Tuning an antibody against a DUF4189 protein

The starting design is an antibody Fv whose heavy and light chains both rest on strands and loops of the target, a DUF4189 domain-containing protein from Oleiphilus sp. HI0043. Nothing here is measured: all structures and binding effects are computed predictions.

Target: MSVAQEIDEVIVVDENIEKGYFYLENRQFHGPYETEEQASQAALENCKLSSPGECRAIYHGSAKRDSDTNLNVPLGDMREAGSIECPEAAE

Starting design: VH: QVQLQQPGADLVRPGVSVKLSCKASGYLSDLDEMNWVKQRPGQGLEWIGMIEVLFNKPRLSQKFKDKATLTVDKSSSTAYMQLSSPTSEDSAVYYCARSTWTYLGFDYWGQGTLVTVSA VL: DIVLTQSPASLTVSLGQRATISCRASKSVLSNGNNWLEWYQQKPGQPPKLLIYRASKLQSGIPARFSGSGSRTDFTLTINPVEADDVATYYCQQSLQYPLTFGGGTKLEIK

Here is the predicted structure of the unmutated complex.
């Protein structure tokens, strides 16, 4: 057991840092969601409204909300976990 | 603060792939994104694509998806773009330019590499 | 793709006058309370240099005579007063969505 490992987990108490699942849209991570399925469902709803026919990548890890840009900025533990394909608009 | 170093010129035979380099003066951060921009003589700027350092993931414009391959080597702080099957249409200056997840504009640019594809 | 249309393609102004360059986007670049539009200056033989980010924010080290304005689809770069060092081509760029795109450029000359 190392003290460094315990310190790293304690450091994640910053209110602007959240861990979970995110989907990527327009260069922004949206989330967090508790499960990959929740993030996937949110991504599907998002792209039906804004971007039919596009893919949304799903990530798992931590992000910090940047107060200047309002972007969720990924931290080093972020990893791609999956993706969804948005259906084309109905014709 | 950040300097992006590119070779000044590269003379390339048609059909022979070329790999362009872009070396950052410091360490590439996980927040960094390395963009590549094409500019033909007397023409405007055209975004080729970018590579996300954190994810080691390239994103290419549709026009360049079969022409360019983007990679990054974090240990040497160097990004690369390989041009496959070059033709005269590929003769241009190629810039690398940095953006970050917190700062989406291109705040630092390399000096550009002039690629000339000879007959 | 978001197409950016700059106007005019070129302009000539006298030293000390105001130069105004327009950029119109085919789709709004407003997201999360930010207009994701940048302005660059490019002098011959040099890479572009960032002047303005998020439509109106002045990049560090850029003189205050450069300013940006506009929202959603209509944006303006203003240079006031124009100095000899400002002879260059100016590009707008949207940073909102892939593929990232540039305007066609505006050449500034001085009488």
């Amino acid at each position: 057991m190392s003290v460094a490992q315990e310190i790293d987990e304690v450091i994640v108490v910053d209110e602007n840092i959240e861990k979970g699942y995110f989907y990527l849209e327009n260069r922004q991570f949206h989330g967090p969601y508790e499960t990959e399925e929740q993030a996937s469902q949110a991504a599907l709803e998002n792209c039906k409204l804004s971007s039919p026919g596009e893919c949304r990548a799903i990530y798992h890890g931590s992000a910090k909300r940047d107060s200047d840009t309002n972007l969720n900025v990924p931290l080093g533990d972020m990893r791609e976990a999956g993706s969804i394909e948005c259906p084309e608009a109905a014709e | 603060q950040v300097q992006l170093q590119q070779p000044g010129a590269d003379l390339v035979r048609p059909g022979v792939s070329v790999k362009l380099s872009c070396k950052a003066s410091g360490y590439l951060s996980d927040l960094d994104e390395m963009n590549w921009v094409k500019q033909r003589p007397g023409q405007g700027l055209e975004w080729i694509g970018m590579i996300e350092v954190l994810f080691n993931k390239p994103r290419l414009s549709q026009k360049f998806k079969d022409k360019a391959t983007l990679t990054v080597d974090k240990s040497s702080s160097t990004a690369y773009m390989q041009l496959s099957s070059p033709t005269s249409e590929d003769s241009a200056v190629y810039y690398c330019a940095r953006s970050t997840w917190t700062y989406l504009g291109f705040d630092y640019w390399g000096q550009g590499t002039l690629v000339t594809v000879s007959a | 793709d978001i197409v950016l249309t700059q106007s005019p393609a070129s302009l000539t102004v006298s030293l000390g006058q105001r130069a105004t360059i327009s950029c119109r986007a085919s789709k709004s670049v407003l997201s999360n309370g930010n207009n994701w539009l940048e302005w660059y200056q490019q002098k011959p033989g040099q890479p572009p240099k960032l002047l303005i980010y998020r439509a109106s924010k002045l990049q560090s080290g850029i003189p205050a005579r450069f300013s940006g304005s506009g929202s959603r689809t209509d944006f303006t770069l203003t240079i006031n007063p124009v100095e000899a060092d400002d002879v260059a081509t100016y590009y707008c760029q949207q940073s909102l969505q892939y593929p990232l795109t540039f305007g066609g450029g505006t050449k500034l000359e001085i009488k």

Antibody residues carry H: (heavy) or L: (light) and are numbered sequentially along each chain. Numbered residues without a prefix belong to the target.

Target Arg27 forms a salt bridge with H:Glu33, hydrogen-bonds to the L:Ser95 backbone and lies against H:Leu104, L:Tyr98 and L:Leu100. H:Phe55 and H:Trp101 cover a hydrophobic patch around Phe29 and Pro74. Further salt bridges join H:Lys57 to Glu80 and L:Arg54 to Asp68. Each candidate is built from, and compared with, the working design, meaning the best so far.

Q: Which binds more strongly, L:Trp36Asn or the working design?

A: The working design, according to the prediction. Tryptophan covers Thr69 and Leu71 from CDR-L1, whereas the small, polar asparagine finds no lasting contact. H:Leu104 also leaves Leu71, and L:Arg54 loses its salt bridge, suggesting that the large ring supports its neighbours.

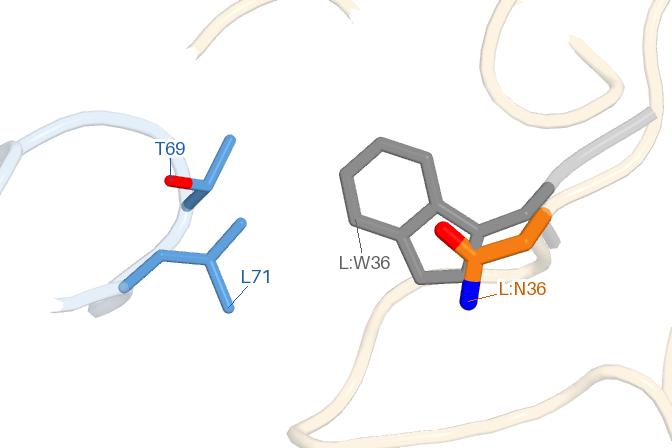
L:Trp36Asn beside Thr69 and Leu71, with the old side chain gray, the new one orange and target residues blue. Only one of the repeated predictions is pictured each time, with dashes for its possible hydrogen bonds; a bond that most other predictions lack is treated as absent in the text.

Q: Does L:Leu96Tyr leave affinity intact?

A: No, predicted affinity drops. The CDR-L3 leucine sits against Asn26, while tyrosine only grazes the stretch from Glu25 to Gln28. The bulkier ring probably fits this turn less well.

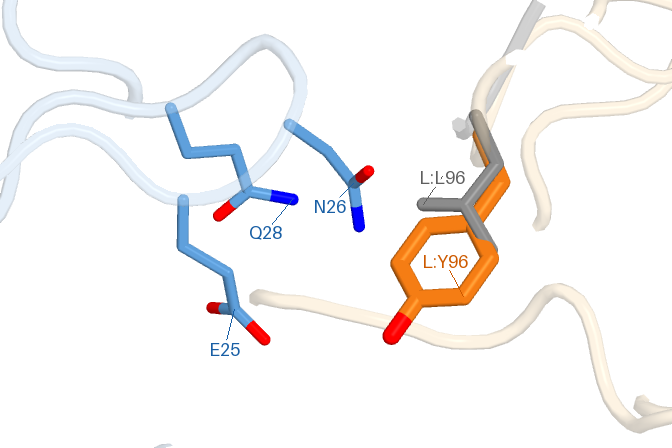
L:Leu96Tyr with target Glu25, Asn26 and Gln28.

Q: Does L:Asn32Ile improve or worsen binding?

A: Neither; it is predicted to be neutral. Hydrogen bonds from this CDR-L1 position to Gln28 and Asn70 give way to packing against the same residues, apparently an even trade.

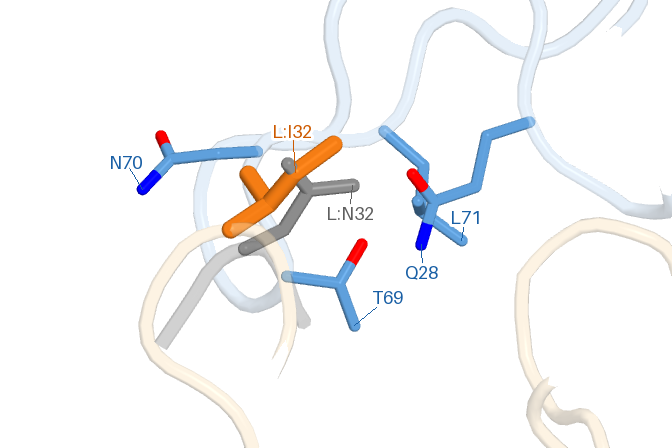
L:Asn32Ile with target Gln28, Thr69, Asn70 and Leu71.

Q: How does H:Leu31Gly/H:Leu104Pro rank against the working design?

A: They look equivalent in the model. H:Leu31 only brushes Val73 and Pro74, so glycine has little to lose. Proline, in CDR-H3, keeps Arg27 but not Leu71. New hydrogen bonds between H:Trp101 and Arg27 may offset packing lost here and elsewhere.

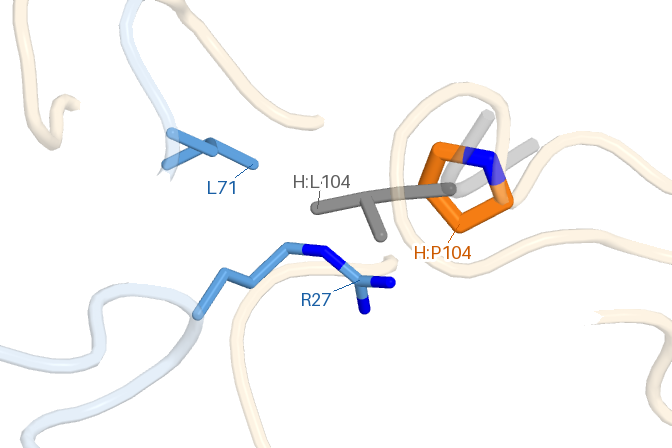
H:Leu104Pro with target Arg27 and Leu71.

Q: Is affinity unchanged by H:Glu33Gln?

A: No, predicted affinity increases, and this candidate becomes the working design. The salt bridge from CDR-H1 to Arg27 turns into a hydrogen bond. That alone does not explain the gain, but burying an amide generally costs less than burying a carboxylate, which may matter here.

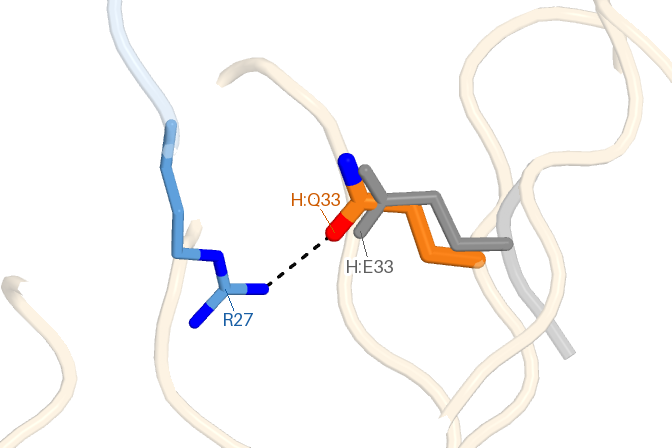
H:Glu33Gln with target Arg27.

Q: Does L:Asn32Ser/L:Tyr98His help or hurt binding?

A: Neither, by the computation. L:Asn32 now leans on Asn70, and serine exchanges that for a hydrogen bond to Gln28. Histidine gives up the tyrosine's packing and backbone hydrogen bond with Asn26 but stays against Arg27.

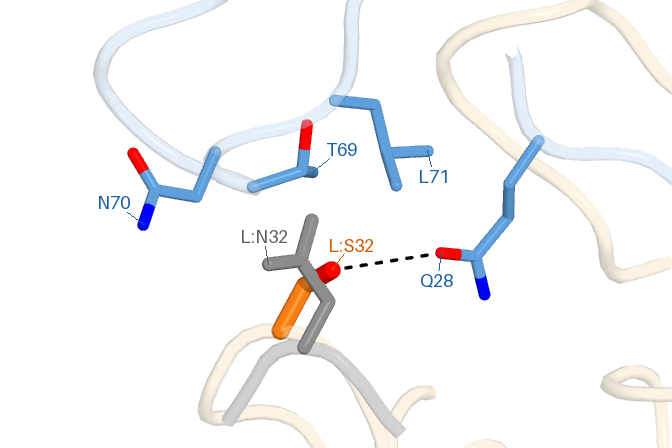
L:Asn32Ser with target Gln28, Thr69, Asn70 and Leu71.

Q: Which is stronger, L:Ser95Tyr/L:Tyr98Glu or the working design?

A: The working design is predicted to be far stronger. Both new CDR-L3 side chains touch Arg27, and glutamate adds a salt bridge. However, Arg27 loses hydrogen bonds to H:Ser99 and the backbones at L:95 and H:Leu104. A charge pair seems a poor substitute for that network, though neither mutation can be blamed alone.

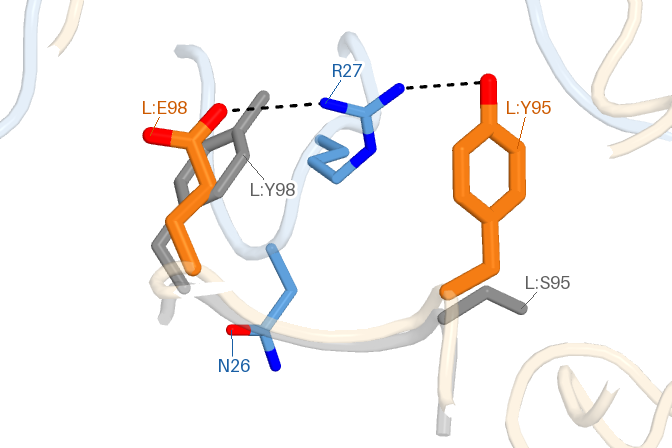
L:Ser95Tyr/L:Tyr98Glu with target Asn26 and Arg27.

Q: Does L:Tyr98Val preserve affinity?

A: Yes, predicted affinity holds. Valine still meets Arg27, and as it lets go of Asn26, L:Leu96 picks that residue up. An aromatic ring appears optional here.

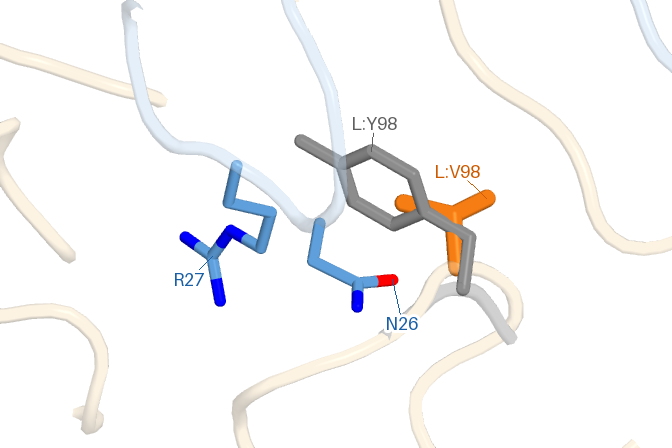
L:Tyr98Val with target Asn26 and Arg27.

Q: Is binding better or worse with H:Gln33Met/L:Arg54Asn?

A: Much worse, in the prediction. Methionine drops the glutamine's hydrogen bond to Arg27, and the short, neutral asparagine in CDR-L2 loses the salt bridge to Asp68. Either loss could be responsible.

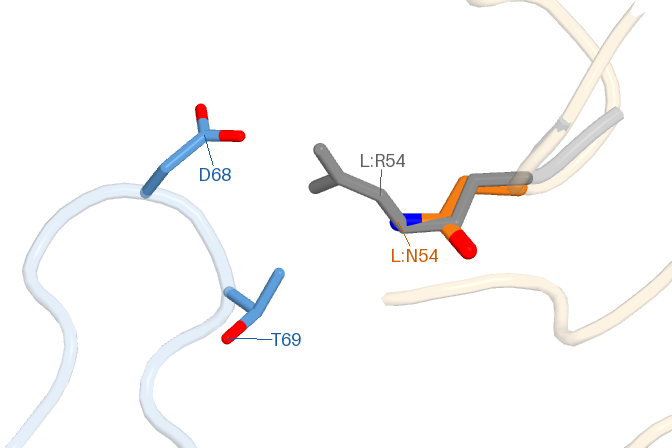
L:Arg54Asn with target Asp68 and Thr69.

Q: How does H:Leu104Lys/L:Tyr98His compare with the working design?

A: It is expected to bind far more weakly. Lysine abandons Arg27 and Leu71, while H:Gln33 and H:Ser99 lose their bonds to Arg27. Histidine keeps most of the tyrosine's contacts and is tolerated in an earlier pair, so suspicion falls on the positive lysine near Arg27.

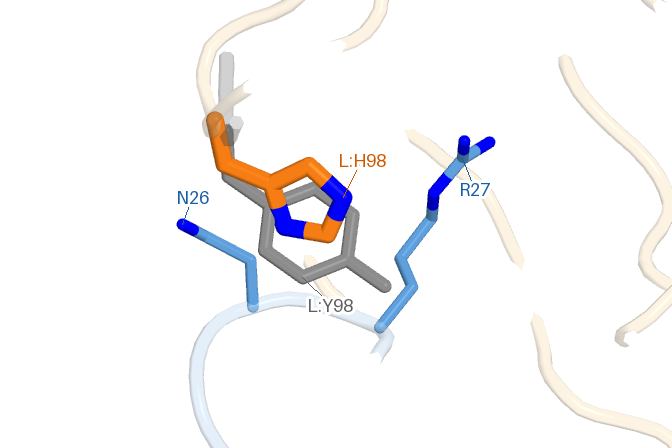
L:Tyr98His with target Asn26 and Arg27.

Q: Does H:Trp101Phe/L:Gln97Leu leave affinity intact?

A: No, computed affinity falls. Phenylalanine retains Phe29 and Pro74 but misses Leu24 and Arg27, which the CDR-H3 tryptophan reaches. Leucine lies against Asn26 as glutamine does, but lacks a polar tip. The cost could come from either change.

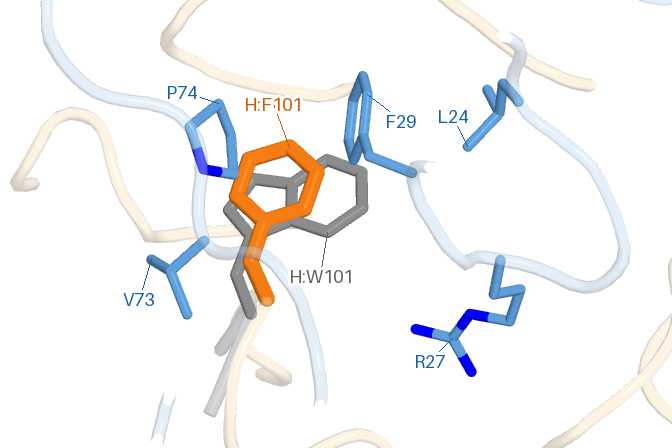
H:Trp101Phe with target Leu24, Arg27, Phe29, Val73 and Pro74.

Q: Does L:Ser95Arg/L:Leu100Trp improve or worsen binding?

A: It greatly worsens predicted binding. The serine's backbone bond to Arg27 gives way to a positive charge close beside it, while tryptophan takes over the leucine's packing there. H:Gln33 and H:Ser99 again release Arg27, perhaps through repulsion, crowding or both.

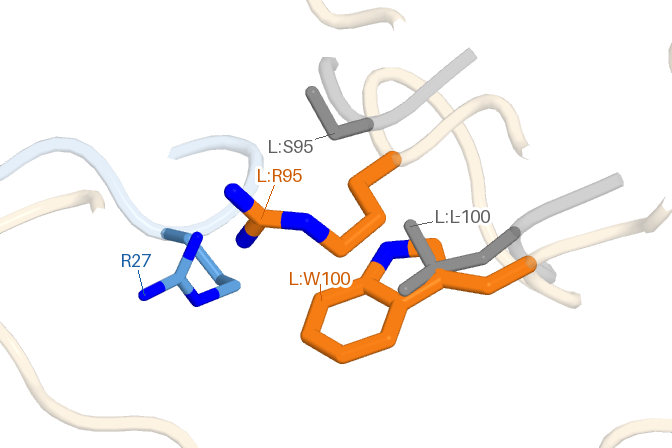
L:Ser95Arg/L:Leu100Trp with target Arg27.

Q: Which binds more tightly, H:Leu104Trp/L:Gln97Asn or the working design?

A: The candidate is predicted to bind more tightly, and it becomes the working design. Tryptophan loses a backbone bond to Arg27 but spreads across Gln28 as well as Arg27 and Leu71. Asparagine stays against Asn26 and adds a hydrogen bond. Both may contribute.

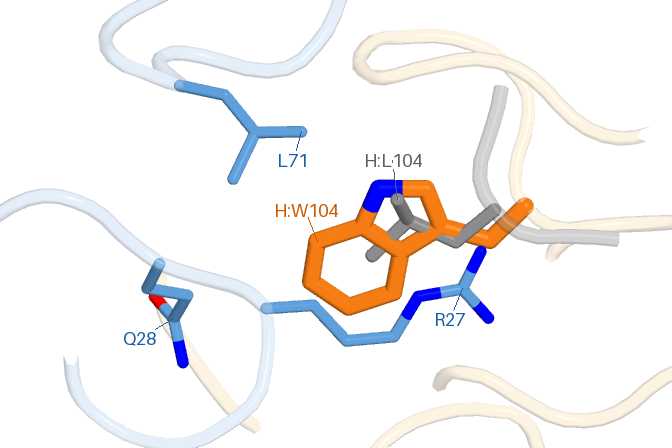
H:Leu104Trp with target Arg27, Gln28 and Leu71.

Q: Does H:Trp104Arg preserve affinity?

A: No, modelled affinity drops sharply. The new arginine gains a salt bridge to Asp68 but surrenders the ring's packing, and Arg27 loses its bonds to H:Gln33 and H:Ser99. As with lysine, positive charge here seems to unsettle the site.

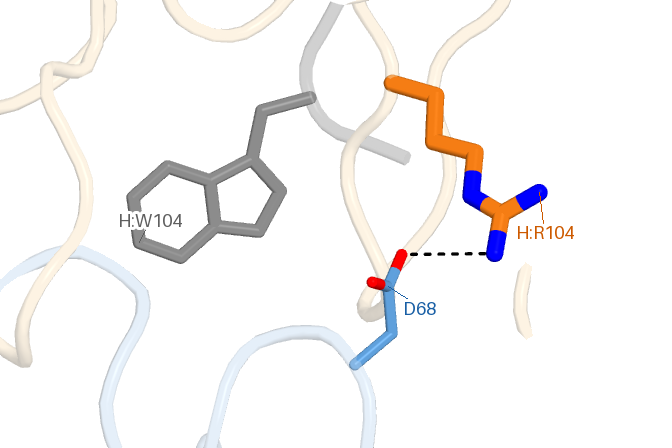
H:Trp104Arg with target Asp68, the old binder overlaid on the new pose.

Q: Does H:Gln33Trp/H:Phe55Leu help or hurt binding?

A: It hurts predicted binding badly. Tryptophan touches Arg27 without the glutamine's hydrogen bond. Leucine, in CDR-H2, keeps Tyr59 but loses Phe29, Pro74 and Met78. These polar and hydrophobic losses cannot be separated.

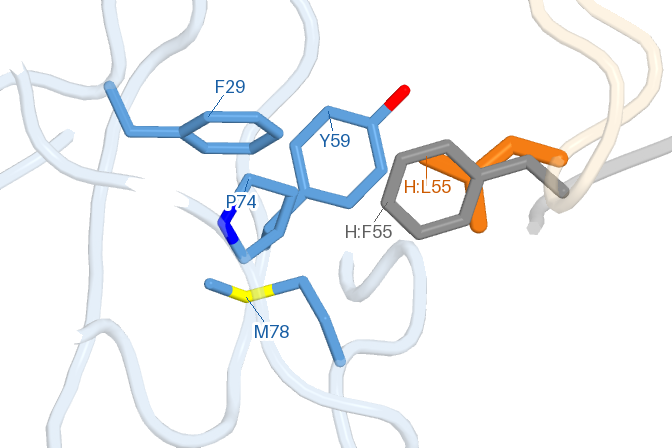
H:Phe55Leu with target Phe29, Tyr59, Pro74 and Met78.

Q: How does H:Lys57Ile/L:Trp36Tyr rank against the working design?

A: Its predicted binding is weaker. Isoleucine cannot keep the salt bridge to Glu80, and the smaller tyrosine only skims Thr69 and Leu71. Either could account for the drop.

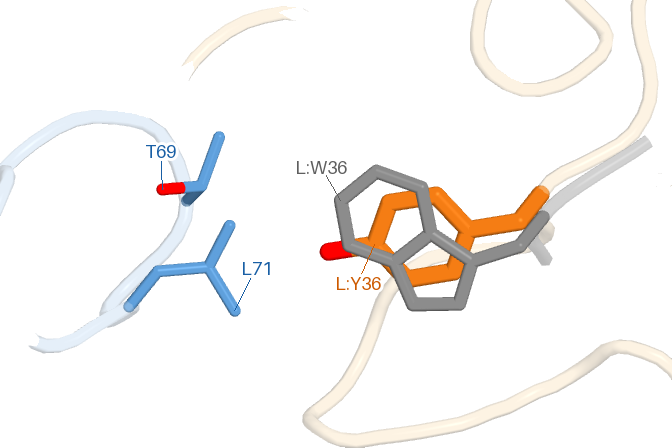
L:Trp36Tyr with target Thr69 and Leu71.

Q: Is affinity unchanged by H:Leu31Asn?

A: Yes, predicted affinity is about the same, and the working design stays. Both side chains hardly reach the target near Val73. H:Trp101 slips off Leu24 and Arg27, but a new hydrogen bond from L:Asn32 to the Thr69 backbone may compensate.

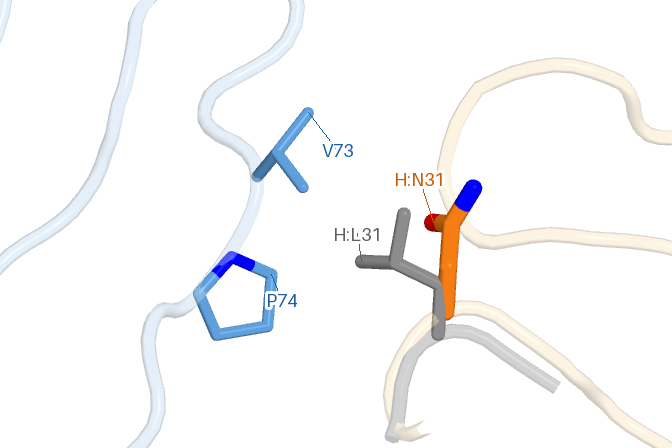
H:Leu31Asn with target Val73 and Pro74.

The best design overall carries H:Glu33Gln/H:Leu104Trp/L:Gln97Asn. It is predicted to bind far better than the start, with a confidently modelled interface.

Final design: VH: QVQLQQPGADLVRPGVSVKLSCKASGYLSDLDQMNWVKQRPGQGLEWIGMIEVLFNKPRLSQKFKDKATLTVDKSSSTAYMQLSSPTSEDSAVYYCARSTWTYWGFDYWGQGTLVTVSA VL: DIVLTQSPASLTVSLGQRATISCRASKSVLSNGNNWLEWYQQKPGQPPKLLIYRASKLQSGIPARFSGSGSRTDFTLTINPVEADDVATYYCQQSLNYPLTFGGGTKLEIK

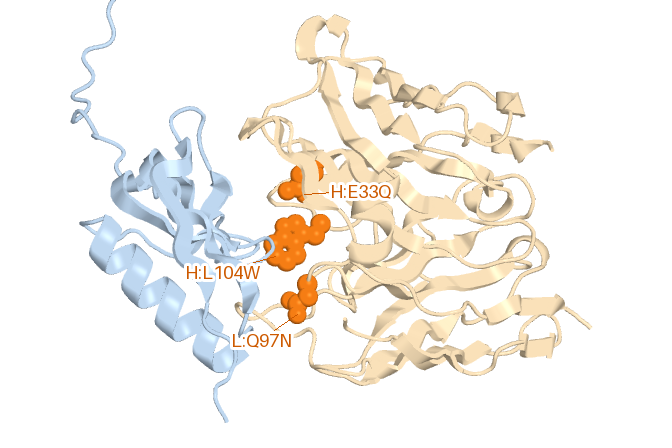
The final complex, with the target pale blue, the binder pale orange and the mutated side chains as orange spheres.

The predictions favor surrounding target Arg27 with neutral hydrogen-bond partners (H:Gln33, H:Ser99 and the L:Ser95 backbone) and the broad ring of H:Trp104, with L:Asn97 bonding to Asn26. They also favor large aromatics at H:Phe55 and H:Trp101 over Phe29 and Pro74, L:Trp36 over Thr69 and Leu71, and positive H:Lys57 and L:Arg54 facing Glu80 and Asp68, although much of this evidence comes from paired mutations. H:Leu31, L:Asn32 and L:Tyr98 look more tolerant. They point away from positive charge at H:104, bulky or positive replacements for L:Ser95, tyrosine at L:96, and salt bridges gained at the expense of the hydrogen bonds around Arg27.